The binder covers a mostly helical surface of a helix-turn-helix domain-containing protein from Actinomycetes, where exposed leucines and isoleucines lie among glutamates, glutamines and lysines. The binder is a 122-residue nanobody. Structures and binding effects alike are computational predictions, with no experimental measurement behind them.

Target sequence: MLSADEVAELVEAYRRGATELSLARKFGVHRRTVDRHLERAGVAKRPVVKMTPARVEQAIELYEQGLSTNQIGKKFGISGSTVWKALKRAGIQMRAPVAR

Starting nanobody: QVQLVESGGGLVQAGGSLRLSCAASGSISSLNSIGWYRQAPGKQRELVAVILRSGFKFYADSVEGRSTISSDNAKNTVYLQLSSLKPEDTAVYYCNALKRKGPYRRDYDSYWGQGTQVTVSS

Predicted complex (target, then binder):
Amino acid sequence: MLSADEVAELVEAYRRGATELSLARKFGVHRRTVDRHLERAGVAKRPVVKMTPARVEQAIELYEQGLSTNQIGKKFGISGSTVWKALKRAGIQMRAPVAR
Amino acid sequence: QVQLVESGGGLVQAGGSLRLSCAASGSISSLNSIGWYRQAPGKQRELVAVILRSGFKFYADSVEGRSTISSDNAKNTVYLQLSSLKPEDTAVYYCNALKRKGPYRRDYDSYWGQGTQVTVSS
Repeated sequence: MLSADEVAELVEAYRRGATELSLARKFGVHRRTVDRHLERAGVAKRPVVKMTPARVEQAIELYEQGLSTNQIGKKFGISGSTVWKALKRAGIQMRAPVAR
Repeated sequence: QVQLVESGGGLVQAGGSLRLSCAASGSISSLNSIGWYRQAPGKQRELVAVILRSGFKFYADSVEGRSTISSDNAKNTVYLQLSSLKPEDTAVYYCNALKRKGPYRRDYDSYWGQGTQVTVSS
């Protein structure tokens, strides 16, 4: 059970960029409890953008259709560099930067 | 082997619409992706739109907001609906299909159609 002071600290930490997972761990509560406190405080949740395994497969298929890593990144809301690294880790032979 | 045949091109006035079709000789559910490309005279071929087997879709900036890519598995056909057409959309439109060479592989066979002409007059 979080005190009012602990809830205020949790909400402020979230506004400064802490993830819900890190807050759940820090305060010893489930992520759903963190969600409830944020909702009650009227905090708009940030979008979560990740290179999940499914997104990596989609990125591979898009890249093979000729999209640049920057185009894929723009579509996913992440940097092209992040896409490039994910494709390289997946074993894709990367095209020359000038050719794309 | 997959054969692709584009259709639905033609002459249309600016502001009009066209639906392009890419009919495949086999099941499109076995293909990993289908992309639409276009090539205007004197220009390089450029990507227009892609649909992945998962249903995920991508549109080039030049057609974002005025195009829709969709598939009909029963007809083995992928469609590209173009609206608010402009003279700069004039090009030969090609479809391309990618098919993974086998389960769990990340290399692909690529198949191209012969293209369909779209001409947009002012």

Numbering runs sequentially along each chain and follows no antibody scheme. Every mutation is in the binder, and each mutant is built on and compared with the reference, the best design so far.

In the starting model, binder S33, Y37 and N96 hydrogen bond to target Q65. Binder L47, V50, L52, F56 and F58 cover the patch around target L62, L67 and F76. The binder's CDR3 brings R100 and R106 to target E61 and E57, while its framework residue D61 pairs with target K74.

Against the reference, K57T/L98D is predicted to leave the nanobody a much poorer binder. In CDR3, L98 lies against target E64 and Q65, and in CDR2 the backbone of K57 hydrogen bonds to target K75. The mutant docks differently, with D98 forming salt bridges to target R15 and R16 and the T57 backbone bonding to target K26. An aspartate beside target E64 would plausibly be repelled, though this pair does not separate the two mutations. The starting design remains the reference.

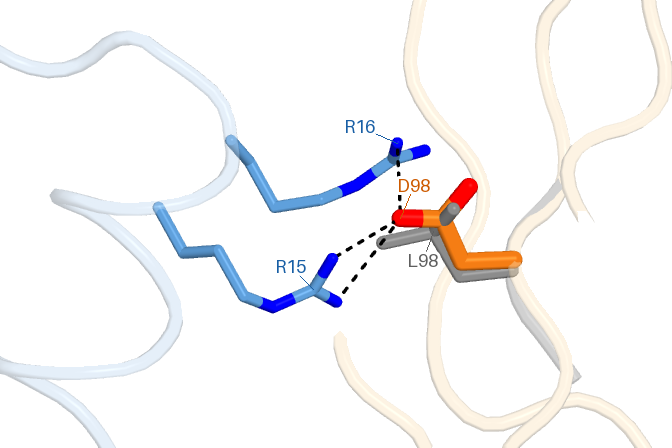
L98D near target R15 and R16, with the old binder laid onto the new pose, the old side chain in gray, the new one in orange and target residues in blue. Dashes in these pictures mark polar contacts in a single prediction; the description keeps to bonds found in a majority of the models.

The binder is changed by F58W, and what follows for predicted binding is enhancement. In CDR2, F58 rests on target L67 and Q71, whereas W58 keeps L67 and trades Q71 for K75. The broader indole ring may be better at covering both the leucine and the aliphatic stretch of the lysine. F58W is carried forward as the new reference.

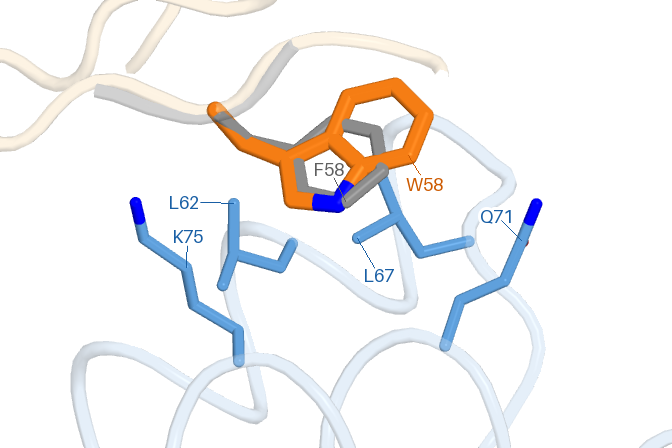
F58W with target L62, L67, Q71 and K75.

As a result of L52Y/R100L, computed affinity decreases sharply. In the reference, binder L52 nestles against target Q58, E61 and L62, and binder R100 forms salt bridges with target E57 and E61. The mutant cannot be placed reliably, so its contacts are unknown. Tyrosine may crowd the helix face, and leucine gives up a charge suited to the glutamates, but either or both could be responsible.

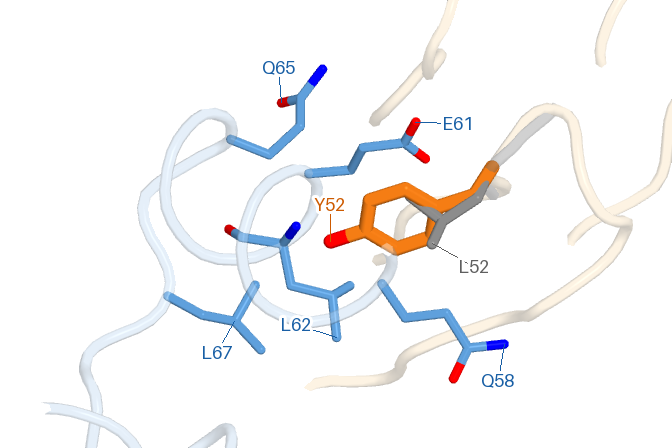
L52Y, laid onto the reference pose, with target Q58, E61, L62, Q65 and L67.

What L52S/F56V produces in the model is essentially unaltered binding. Binder S52 gives up the leucine's contacts with target Q58 and L62 but hydrogen bonds to target E61, as nearby binder S54 now does too. V56 keeps the phenylalanine's contacts with target Q58, L62 and K75 but falls short of F76. Binder R100 also loses its salt bridges, and S33 its packing on target Q65. The new polar bonds may offset these losses, and the reference stays as it is.

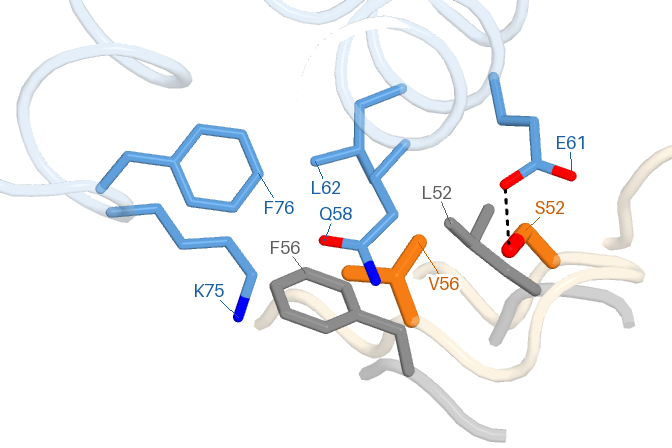
L52S/F56V with target Q58, E61, L62, K75 and F76.

A97K is expected to render the binder less potent than the reference at binding the target. This CDR3 position only grazes target Q65, as either alanine or lysine, so the longer side chain gains nothing. The salt bridge from binder R100 to target E61 disappears, which may reflect a disturbed loop, but the contacts offer no fuller explanation.

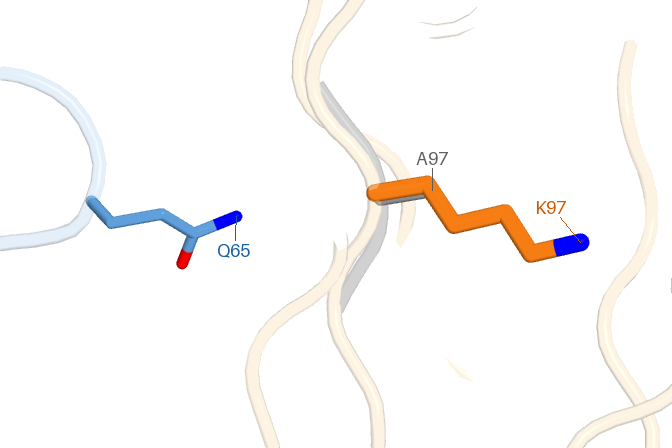
A97K with target Q65.

The predicted effect of G35Y/S54Y on binding is strongly unfavorable. In the reference, G35 in CDR1 makes only marginal contact with target Q65, as does S54 in CDR2 with target Q58. With the tyrosines in place, no convincing complex emerges. Light contact need not mean spare room, and a ring at position 35 could intrude on the hydrogen bonds around target Q65, although its effect cannot be separated from that of S54Y.

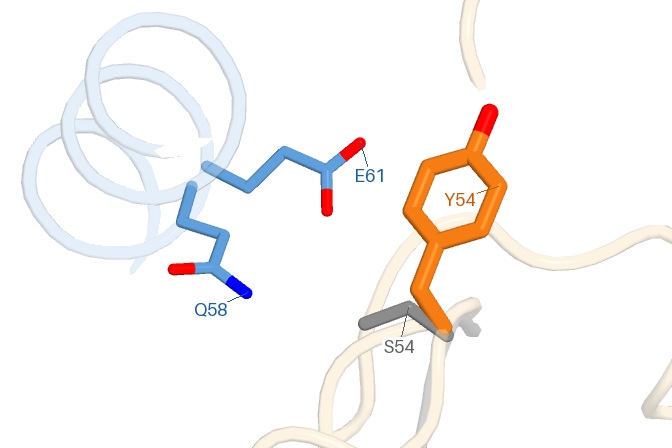
S54Y, laid onto the reference pose, with target Q58 and E61.

Against the reference, S33P is predicted to make a poorer binder. In CDR1, S33 both touches and hydrogen bonds to target Q65. P33 lies against target E61 and Q65 and bonds to Q65 through its backbone, while binder R100 loses its salt bridge to E61. The missing hydroxyl, or the constraint that proline puts on the loop, may outweigh the added packing.

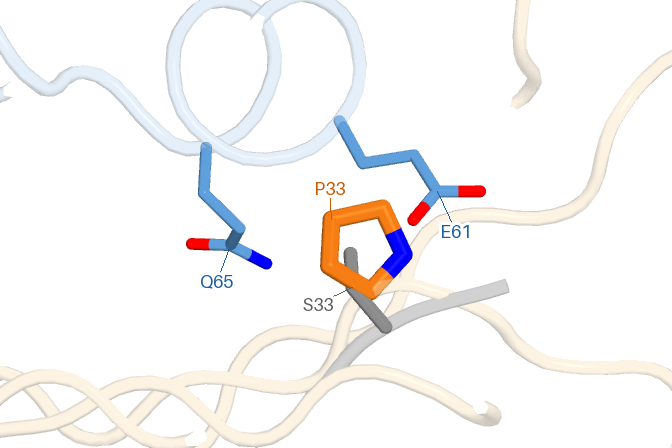
S33P with target E61 and Q65.

The binder is changed by S33D/R106I, and the computed consequence is severe impairment of binding. The mutations replace the serine bonded to target Q65 and a CDR3 arginine that pairs with target E57 while lying across I60 and I92. The mutant has no dependable docked structure. Together the changes make the binder more negative opposite a run of glutamates, which is a plausible cause, though their separate shares are unknown.

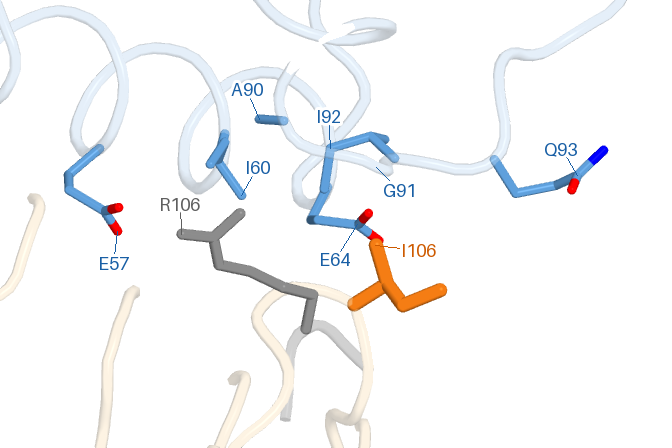
R106I, laid onto the reference pose, with target E57, I60, E64, A90, G91, I92 and Q93.

With R106Y, predicted affinity holds about level. The tyrosine keeps contact with target I92 but lacks the arginine's salt bridge to E57 and its packing on I60. Binder R100 also lets go of target E61. A positive charge at position 106 thus appears dispensable, perhaps because a ring against the isoleucine compensates. The mutation is not kept.

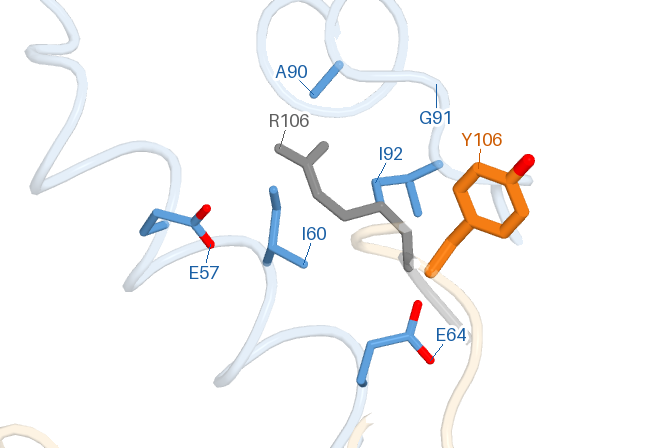
R106Y with target E57, I60, E64, A90, G91 and I92.

What K57S produces, where the target is concerned, is practically unaltered binding in the model. Binder position 57 hydrogen bonds to target K75 through its backbone, and serine does this just as lysine does. The side chain seems to contribute little, and the reference keeps its lysine.

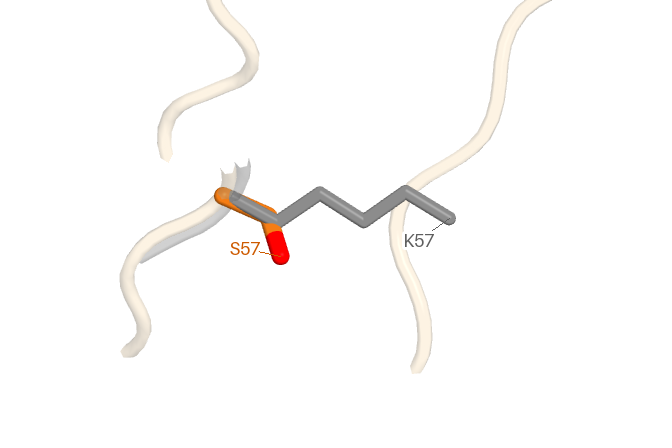
K57S, with no target residue close enough to be drawn.

G35S/W58I is expected to render the binder far less potent at binding the target. The reference has G35 at the fringe of target Q65 and W58 spread over target L67 and K75, while the mutant's placement is too uncertain to read. A short, branched isoleucine probably cannot cover what the indole does. Even a serine may also be too much at position 35, so the cause stays open.

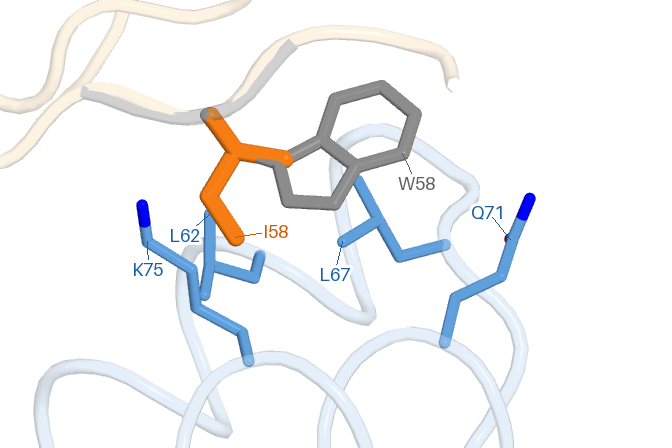
W58I, laid onto the reference pose, with target L62, L67, Q71 and K75.

The computed effect of K57A on binding is close to null. The backbone hydrogen bond from the binder to target K75 survives with only a methyl group for a side chain. Together with K57S, this suggests that the main chain does the work here. The reference is unchanged.

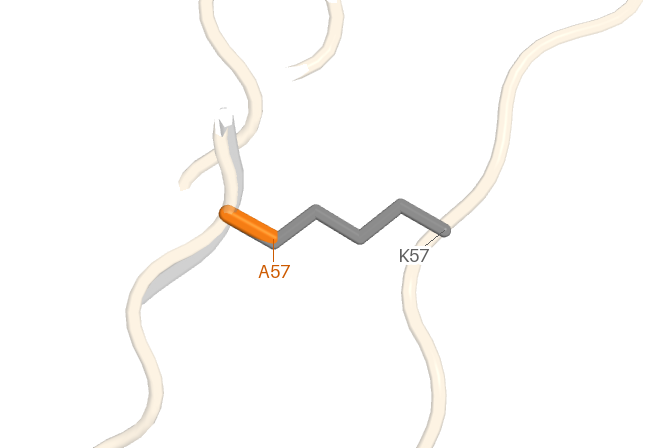
K57A, with no target residue near enough to be shown.

Against the reference, Y108N is predicted to leave binding about the same. In CDR3, Y108 leans on target E64, and N108 hydrogen bonds to it instead. Binder R100 gains a salt bridge to target E64 and loses the one to E61. At target Q65, the hydrogen bond from binder N96 and the packing from S33 are lost. The exchanges seem to balance, and the mutation is not carried forward.

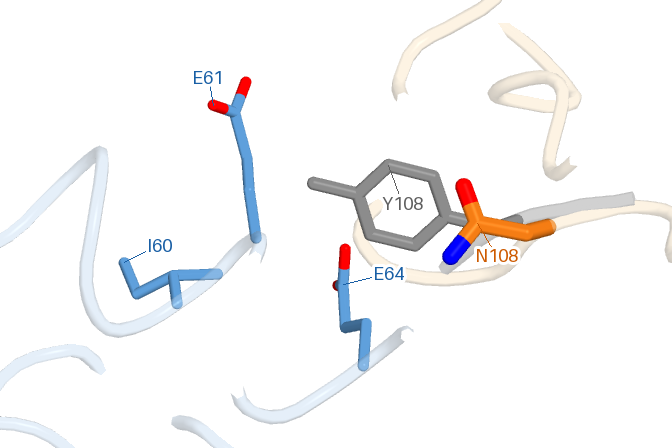
Y108N with target I60, E61 and E64.

The binder is changed by S33R, and what follows in the prediction is a large impairment of binding. The serine's hydrogen bond to target Q65 is removed, and no trustworthy arrangement of the complex is found. Although target glutamates lie nearby, arginine is probably too bulky for this spot. Proline, aspartate and arginine at binder position 33 have each appeared in poorer mutants, consistent with a need for a small, neutral hydrogen-bonding side chain.

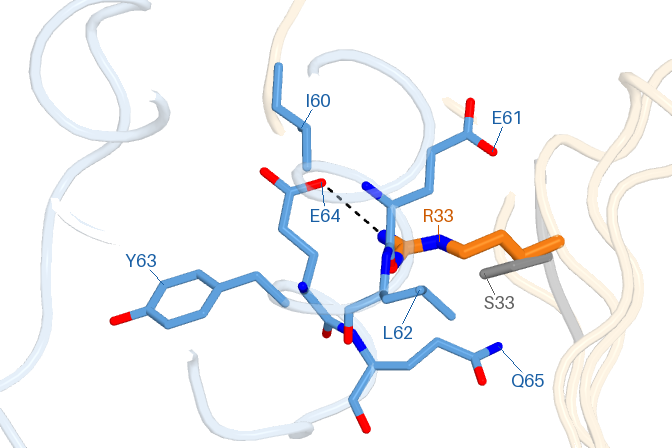
S33R with target I60, E61, L62, Y63, E64 and Q65.

As a result of L52F/W58L, modelled affinity decreases steeply. In the reference, binder L52 sits against target Q58, E61 and L62, and W58 against L67 and K75. The mutant does not settle into a credible pose. It echoes the earlier mutants with a ring at position 52 or an aliphatic residue at 58, suggesting that size matters along with hydrophobicity, though none of those substitutions is tested alone.

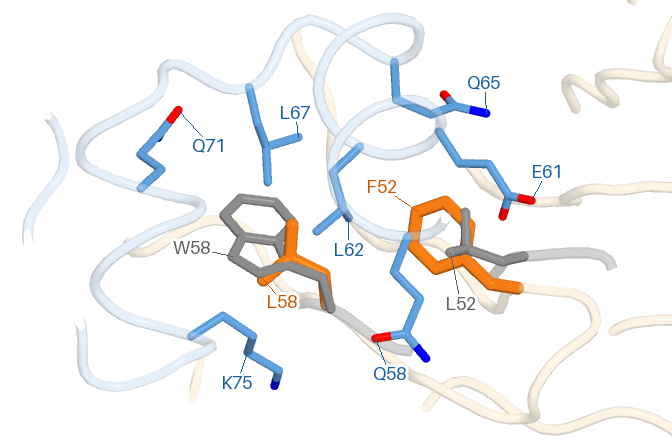
L52F/W58L with target Q58, E61, L62, Q65, L67, Q71 and K75.

What K57T/R106Y produces is much the same predicted binding as the reference. Binder T57 keeps the backbone bond to target K75, and Y106 rests on target G91 and I92. Neighboring binder R105 takes over the contacts that R106 makes with target E57 and I60, while R100 loses target E61. Neither mutation is kept. Since threonine is tolerated here, L98D becomes the likelier cause of the drop with K57T/L98D.

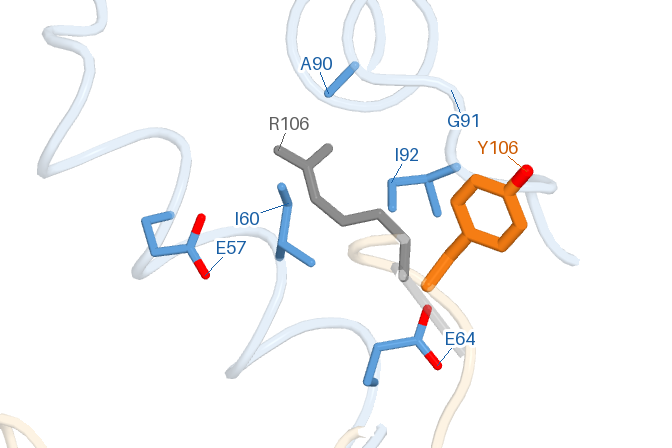
R106Y with target E57, I60, E64, A90, G91 and I92.

N32R/F56L is expected to render the binder more potent at binding the target. In CDR1, N32 scarcely reaches target E61, whereas R32 forms a salt bridge with it. In CDR2, L56 keeps the phenylalanine's contacts with target Q58, K75 and F76 but not L62. Binder S54 gains a hydrogen bond to target Q58, and S33 no longer packs against target Q65. The added charge pair and the refitted CDR2 are both plausible contributors, and neither mutation is isolated. The pair joins F58W in the new reference.

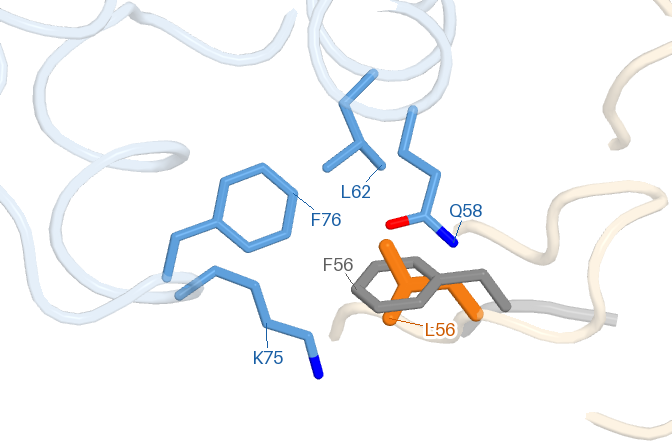
F56L with target Q58, L62, K75 and F76.

The predicted effect of Y108F on binding is about null. Binder F108 still lies against target E64 and also touches I60. The tyrosine hydroxyl appears unnecessary, but the extra contact brings no clear gain, and the reference keeps Y108.

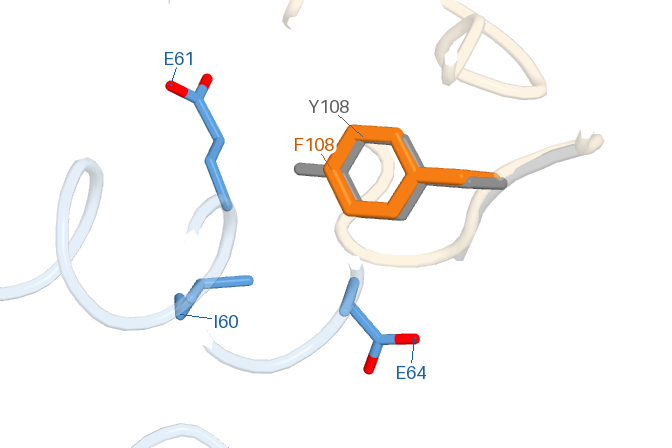
Y108F with target I60, E61 and E64.

The best design overall is N32R/F56L/F58W, which has a confidently modelled interface and is predicted to bind far better than the starting nanobody.

Its sequence: QVQLVESGGGLVQAGGSLRLSCAASGSISSLRSIGWYRQAPGKQRELVAVILRSGLKWYADSVEGRSTISSDNAKNTVYLQLSSLKPEDTAVYYCNALKRKGPYRRDYDSYWGQGTQVTVSS

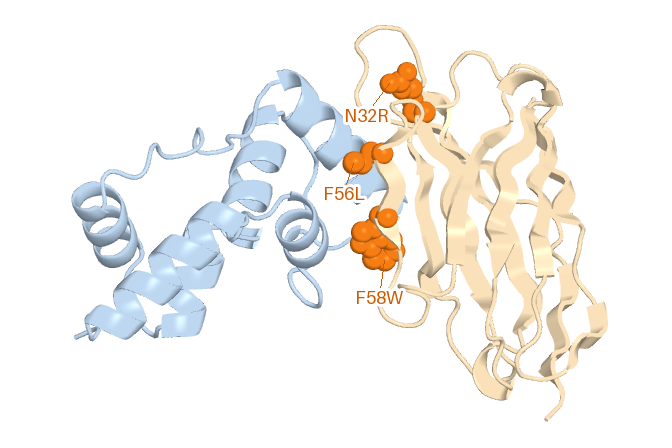
The whole final complex, with the target in pale blue, the binder in pale orange and the side chains that differ from the start as orange spheres.

For this target, the predictions favor a binder that surrounds target Q65 with hydrogen bonds from S33, Y37 and N96, with nonpolar L98 alongside. They favor covering the patch around target L62, L67, K75 and F76 with tryptophan at binder position 58, supported by L47, V50, L52 and L56. Binder arginines at 32, 100 and 106 suit target E57 and E61, and binder D61 suits target K74. Binder position 57 accepts varied side chains, 106 accepts tyrosine, and 108 accepts phenylalanine or asparagine, all without predicted gain.

The predictions disfavor proline or arginine at binder position 33 and lysine at 97. On the less certain evidence of paired mutations, they also argue against aspartate at 33 or 98, replacing G35, a ring at 52 or 54, leucine at 100, isoleucine at 106 and an aliphatic residue at 58.